The binder covers a patch of strands on a DUF7480 domain-containing protein from Kosakonia, along with neighboring loops, including a stretch near the N-terminus. The surface mixes small and aromatic side chains with hydroxyls and charged groups.

Target sequence: MMKNAFALLLPLLLAGCPMGDRINMRIAQSTVVNNQLCVSVDKPDAREKILAVSVWDYSTTHYVYEKSYATAPQLLEPGKCISGLEAFAFKEGNKYNVSVRTGLRSYEARFAVSKQGNRLVVSALKN

Starting nanobody (VHH): DVQLVESGGGLVQPGGSLRLSCAASESISNIPELAWYRQGPGEQRELVAVILFLGTTDYADSVKGRFTISRDNAKNMVYLLMSNLRPEDTAVYYCNRLAGRPWGQGTQVTVSS

This is the structural model for those sequences.
Amino acid sequence: MMKNAFALLLPLLLAGCPMGDRINMRIAQSTVVNNQLCVSVDKPDAREKILAVSVWDYSTTHYVYEKSYATAPQLLEPGKCISGLEAFAFKEGNKYNVSVRTGLRSYEARFAVSKQGNRLVVSALKN
Amino acid sequence: DVQLVESGGGLVQPGGSLRLSCAASESISNIPELAWYRQGPGEQRELVAVILFLGTTDYADSVKGRFTISRDNAKNMVYLLMSNLRPEDTAVYYCNRLAGRPWGQGTQVTVSS
């Protein structure tokens, strides 16, 4: 059981409990760049490297996409869109959690996907 | 806080095969990244193979085509099937979450004529 109200709210807000590193979890940013989802991390540790990414779909309560970098880890650069997510087609009306696993921790972005006309809109969900 | 216990190691001749097992103390059904590592004599621990939740696998170049990682979520087991073993595969093998802690005792694999 977590020691404060903020930590208690994180599991409830994530509904359908992905088994990420909850003790060592940080927030990743979600935006739209060139009409595609962009997940980034503002302040990684120096030389921190991405080992895996995964996408949890709250509508199905299931992982729906994953990619490994574990044998060729990629540098987690501050503020840059993490590569490899462009291959996943995020559905309008769905909510997702994207988890970025590094050698040190997890970074997680929770968001809802919608469209305004033909433009993808990503709305961050409160944690 | 899942405990992972490795077994199935042993002495095998070059070219032989061996299957390592990793038993989890709790359900692994929602653990997205599981891996085998190894540490040879005088070497740093290195990643051997990764399996993700949907079945994506990733292998160190030194073992590609010879080793197969698999997981059985219903039995809380992770496996490493090793084929065409070479003396350089001699190591203590560990199962863990990707970049996880703590390490178990591991299981010794010795490839020697």

Nothing here has been measured at the bench, and both the structures and the effects on binding are computed. Residues are numbered sequentially along each chain, not by an antibody scheme.

At the start, the binder's CDR2 lies along target residues H62 to T71, with backbone hydrogen bonds to target E66. CDR1 touches target M19, Y63 and R101, while CDR3 reaches target M19, L51, A70, R101 and G103. This design is the initial baseline, and any design that ranks better takes its place.

The first design, T56R in CDR2, ranks worse than the baseline. The threonine side chain hydrogen-bonds to target E66. Arginine keeps the backbone bond and extends its packing to target K67, but gives up the side-chain bond and forms no salt bridge in its place. A well-placed hydroxyl seems to suit this glutamate better than a long, flexible cation.

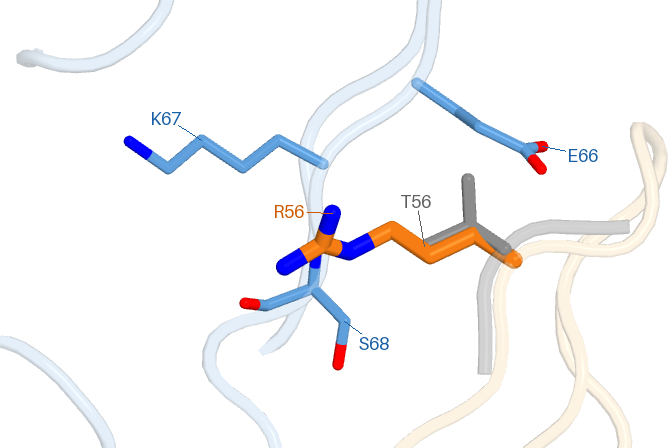
Binder swap T56R beside target E66, K67 and S68, with the old side chain gray, the new one orange and target residues blue. Only one of the repeated predictions is pictured each time, with dashes for its possible hydrogen bonds; some don't hold up in repeat predictions, and the text doesn't count them.

Y59H, also in CDR2, is predicted to bind better and becomes the baseline. Tyrosine and histidine both only graze target T71. Elsewhere, binder E33 gains packing against target A52, and binder P32 loses touch with target M19. These contacts offer no clear explanation for the gain.

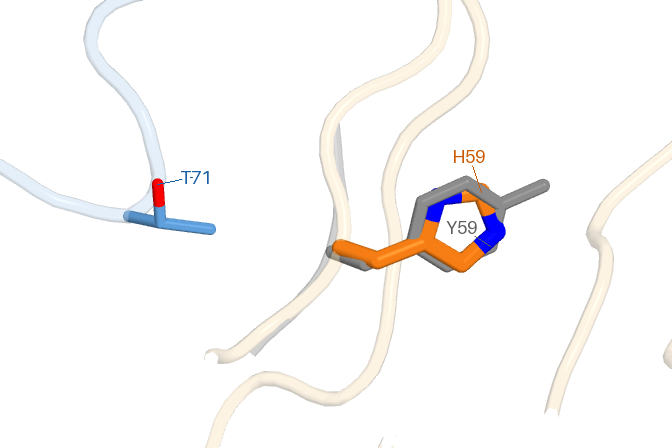
Binder swap Y59H next to target T71.

With F53A in CDR2, the modelled interaction gets stronger, and the swap is carried forward. Alanine still rests against target Y63 and keeps the backbone bond to target E66, so the ring appears dispensable. Binder N30 also picks up hydrogen bonds to the backbone of target C17 and M19, perhaps because less bulk lets CDR1 settle against that loop.

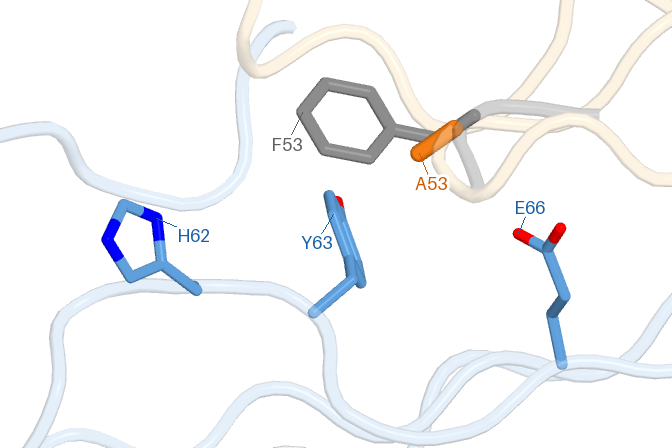
Binder swap F53A with target H62, Y63 and E66.

G100A in CDR3 ranks about the same, so the baseline stands. Glycine brushes target G103, whereas alanine makes backbone hydrogen bonds with target N24 and G103. Losses elsewhere may cancel that gain: binder D1 leaves target I23, and binder N30 loses its bond to target C17.

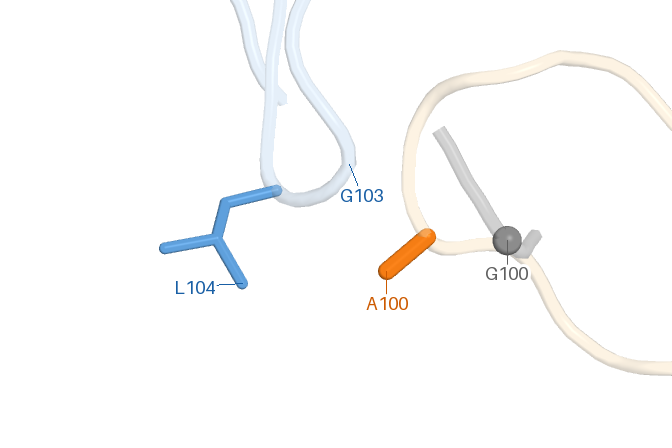
Binder swap G100A near target G103 and L104.

In CDR1, I31L leaves predicted binding essentially unchanged and is not kept. Isoleucine lies against target M19, while leucine only skims target Y63. Losing that hydrophobic contact apparently costs little.

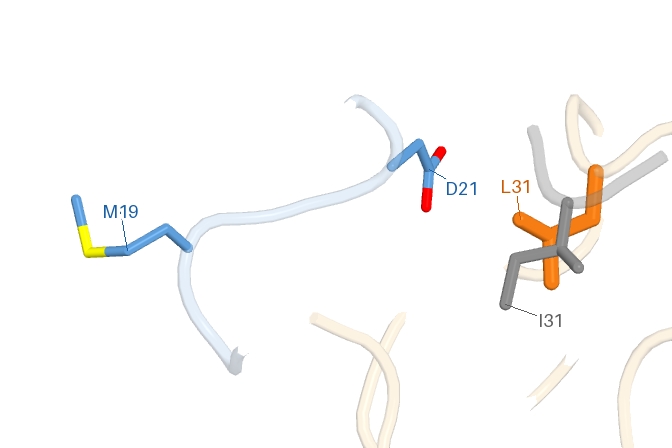
Binder swap I31L beside target M19 and D21.

I31Y at the same position is computed to be neutral, and isoleucine stays. Tyrosine preserves the packing against target M19 but adds nothing with its ring or hydroxyl. This position seems tolerant of differently shaped large side chains.

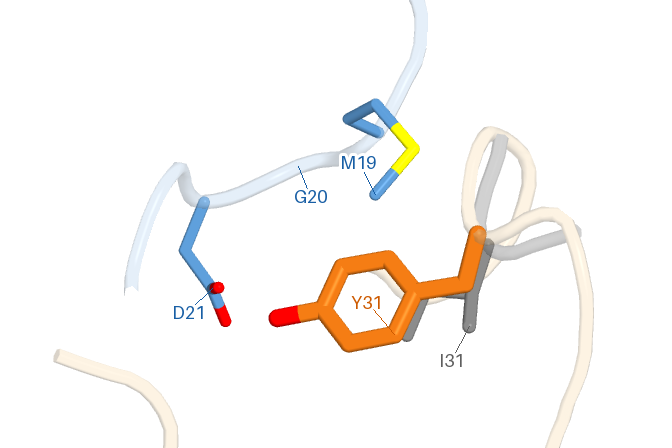
Binder swap I31Y with target M19, G20 and D21.

The design G55I+R97I+R101Y, spanning CDR2 and CDR3, ranks far worse. Binder position 55 loses its backbone bond to target E66, and position 97 its hydrogen bond to the backbone of target M19, which an isoleucine side chain cannot make. The binder's R101 had only grazed target I23, and tyrosine finds no lasting partner. Binder N30 also lets go of target C17 and M19. Loosening both the strand and the N-terminal loop could explain the drop, but no single swap can be blamed.

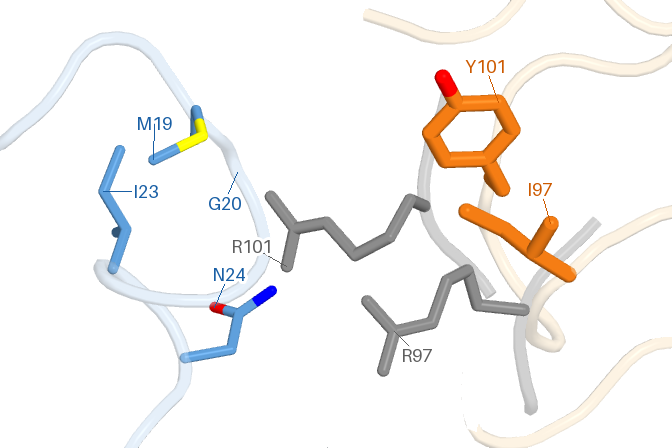
Binder swaps R101Y and R97I near target M19, G20, I23 and N24.

D58N in CDR2 is predicted to weaken binding. The aspartate hydrogen-bonds to the side chains of target S68 and T71 and to the backbone of target A70 and T71. Asparagine, though nearly the same shape, retains only the bond to S68 and packing against T71. The likely reason is that a loop offering hydroxyls and backbone amides suits a carboxylate, whose oxygens are both strong acceptors.

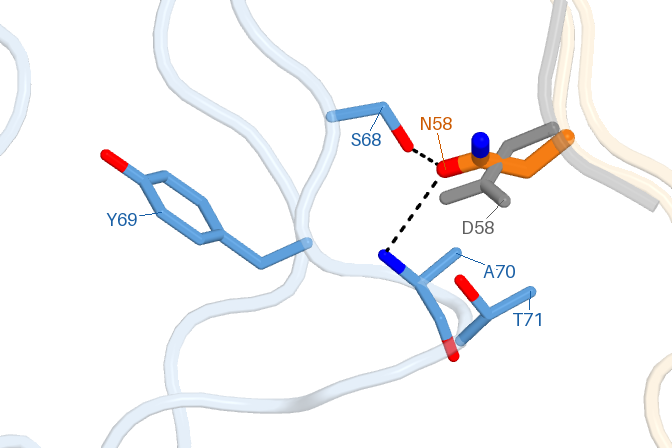
Binder swap D58N against target S68, Y69, A70 and T71.

Changing CDR2 with L52P+L54V+G55T gives a design predicted to bind far worse. In the baseline, the leucines together cover target Y63 through S68, and the backbones of binder L54 and G55 bond to target E66. The variant cannot be placed reliably on the target, so its contacts are unknown. Proline and β-branched residues restrict the backbone and may distort this turn.

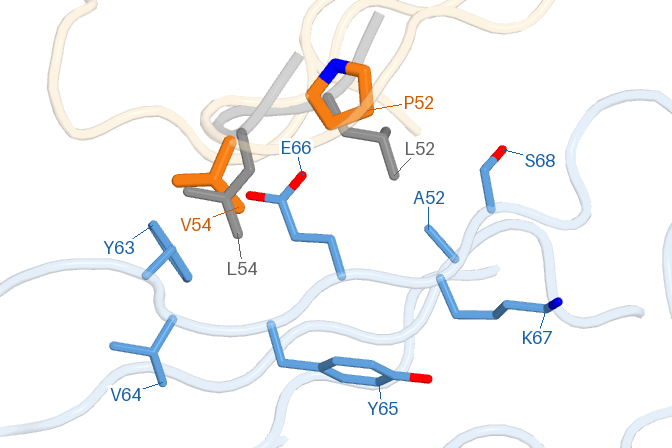
Binder swaps L54V and L52P with target A52 and Y63 through S68.

L52F+A53F+D58V, again in CDR2, is computed to be strongly unfavorable. It enlarges the leucine lying on target E66 to S68, restores the ring beside target Y63, and removes the carboxylate that bonds to target S68 and T71. No trustworthy binding arrangement emerges, so crowding and lost hydrogen bonds are only plausible causes, and the swaps cannot be separated.

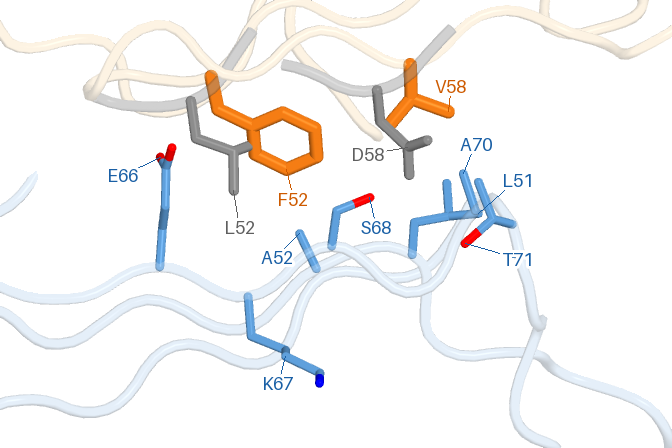
Binder swaps L52F and D58V among target L51, A52, E66 to S68, A70 and T71.

With L52I alone, the modelled interaction gets weaker. Leucine packs against target E66, K67 and S68, but isoleucine misses K67. Contacts also shift in the other loops, with binder N30 losing target W56 and Y63 while CDR3 gains some packing. Branching close to the backbone seems to fit this strand less well, even at equal volume.

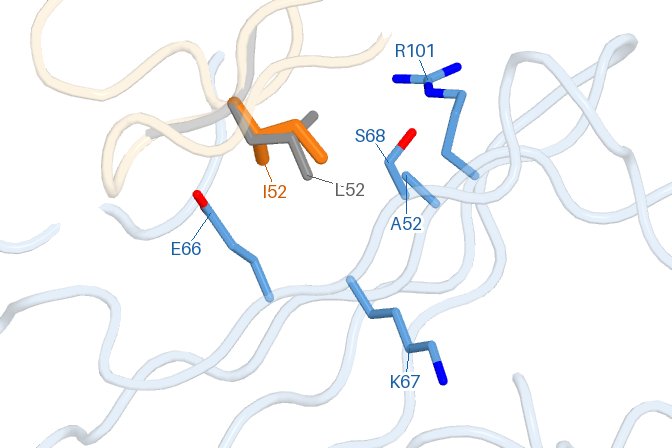
Binder swap L52I with target A52, E66, K67, S68 and R101.

T56K ranks worse than the baseline. Like arginine, lysine keeps the backbone bond and packing at target E66 but loses threonine's side-chain hydrogen bond. Together these designs suggest that an opposite charge is no substitute for the right geometry here.

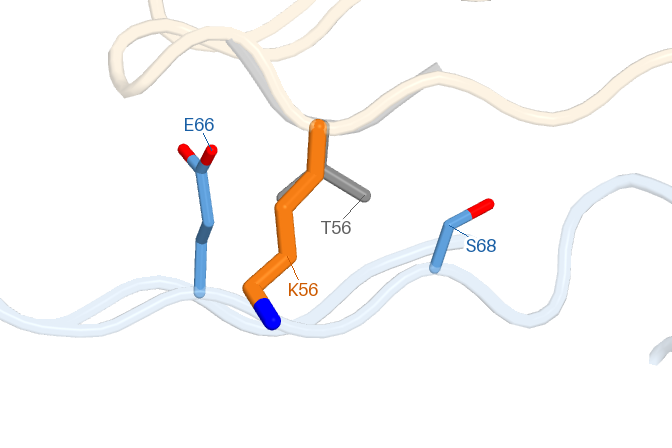
Binder swap T56K beside target E66 and S68.

E33Y+G55Y+G100A, with a swap in each CDR, is predicted to strengthen binding, and all three enter the baseline. Binder E33 had formed a salt bridge with target R101. Tyrosine instead lies across target A52, V53, S54 and R101, hydrogen-bonding to both side chain and backbone of target S54 and S99. Binder Y55 keeps the backbone bond to target E66, so glycine is not required there. Binder A100 makes only glancing contact, while its neighbors L98 and A99 gain backbone bonds to target R101. Y33 shows the richest change, but this design cannot apportion the credit.

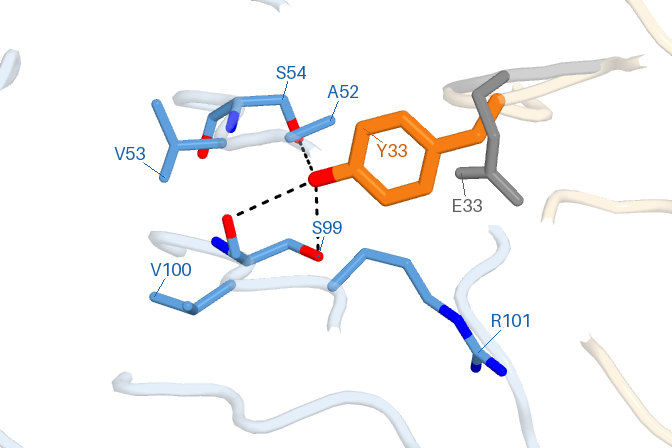
Binder swap E33Y over target A52, V53, S54, S99, V100 and R101.

On this baseline, D58M is predicted to bind far worse. Methionine packs against target S68 and A70 but makes none of the aspartate's hydrogen bonds, and binder L47 and V50 lose their contact with target A70. As with asparagine, the loss of the polar network is the probable cause, and hydrophobic contact does not appear to replace it.

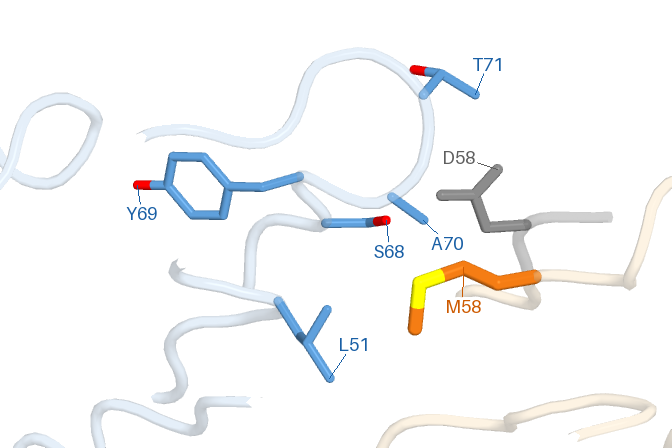
Binder swap D58M with target L51 and S68 through T71.

The modelled interaction gets much weaker with Y33M in CDR1. Methionine touches only target L51, abandoning the tyrosine's packing and its bonds to target S54 and S99. The binder shifts on the target, and its N30 and I31 come away from target M19. This isolated swap suggests that Y33 anchors the baseline, with a rigid ring that covers the strands and positions a hydroxyl among the serines.

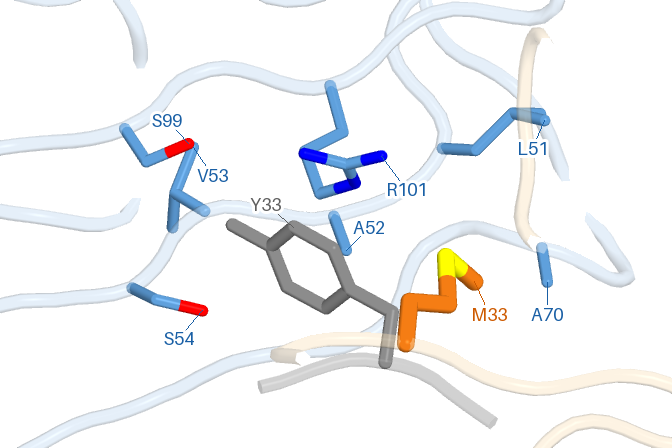
Binder swap Y33M among target L51 through S54, A70, S99 and R101.

In CDR3, A99P+R101A+P102H is computed to be unfavorable. Proline packs against target R101 and G103 but loses alanine's backbone bond to that arginine, possibly because it has no amide hydrogen. Binder positions 101 and 102 have little or no contact before or after. Binder N30 also loses its bonds to target C17 and M19 and its packing against target W56, so the cost may be partly indirect and cannot be pinned on one swap.

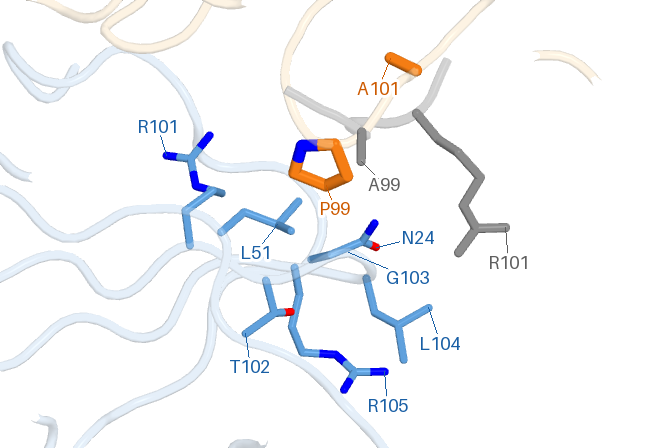
Binder swaps A99P and R101A near target N24, L51 and R101 through R105.

T56Y+D58S+A100Q ranks far worse than the baseline. Binder Y56 still packs against target E66 but loses threonine's hydrogen bonds, and the neighboring Y55 loses its backbone bond too. Binder S58 bonds to target S68 but no longer reaches target T71. A new bond from binder Q100 to target D21 evidently does not compensate. The result fits the single swaps at 56 and 58, though each swap's share is unknown.

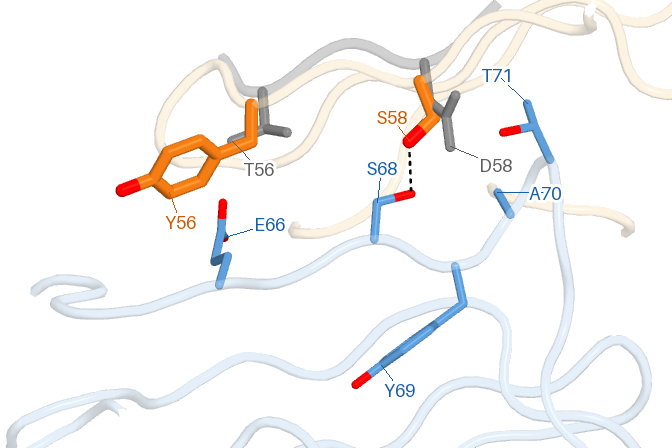
Binder swaps D58S and T56Y with target E66 and S68 through T71.

The best design overall is E33Y+F53A+G55Y+Y59H+G100A. It ranks far better than the start, and its interface is predicted with confidence.

Final sequence: DVQLVESGGGLVQPGGSLRLSCAASESISNIPYLAWYRQGPGEQRELVAVILALYTTDHADSVKGRFTISRDNAKNMVYLLMSNLRPEDTAVYYCNRLAARPWGQGTQVTVSS

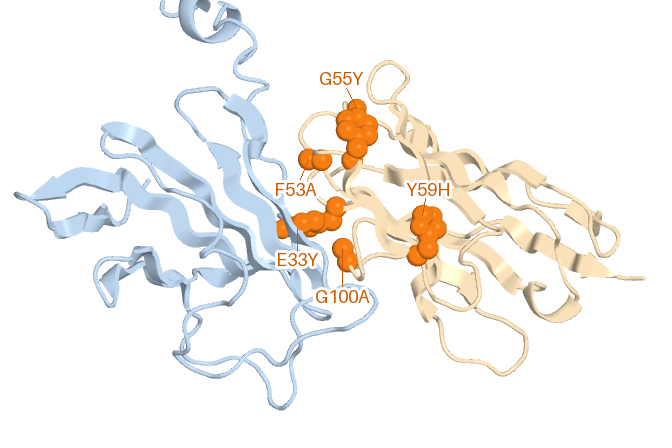
The whole final complex, with the target pale blue, the binder pale orange and side chains that differ from the start as orange spheres.

The predictions favor a binder whose CDR2 follows the target from Y63 to T71, with the backbone of binder residues 53 to 56 bonding to target E66. In that loop they favor leucine at 52 for packing, a small residue at 53, threonine at 56 for its hydroxyl, and aspartate at 58 to engage target S68 and T71. Binder L54 adds broad packing, though it is never changed alone, and histidine is preferred at 59 for unclear reasons. In CDR1, tyrosine at 33 spans the strands around target S54, S99 and R101, while binder N30 holds the target's N-terminal loop. The backbone of binder L98 and A99 completes the grip at target R101.

Binder position 31 accepts other large side chains, and 100 takes glycine or alanine. The swaps to avoid, by these predictions, are long cations at 56, neutral replacements at 58, isoleucine at 52, methionine at 33, and combinations that disturb the backbone hydrogen bonds to target E66, M19 or R101.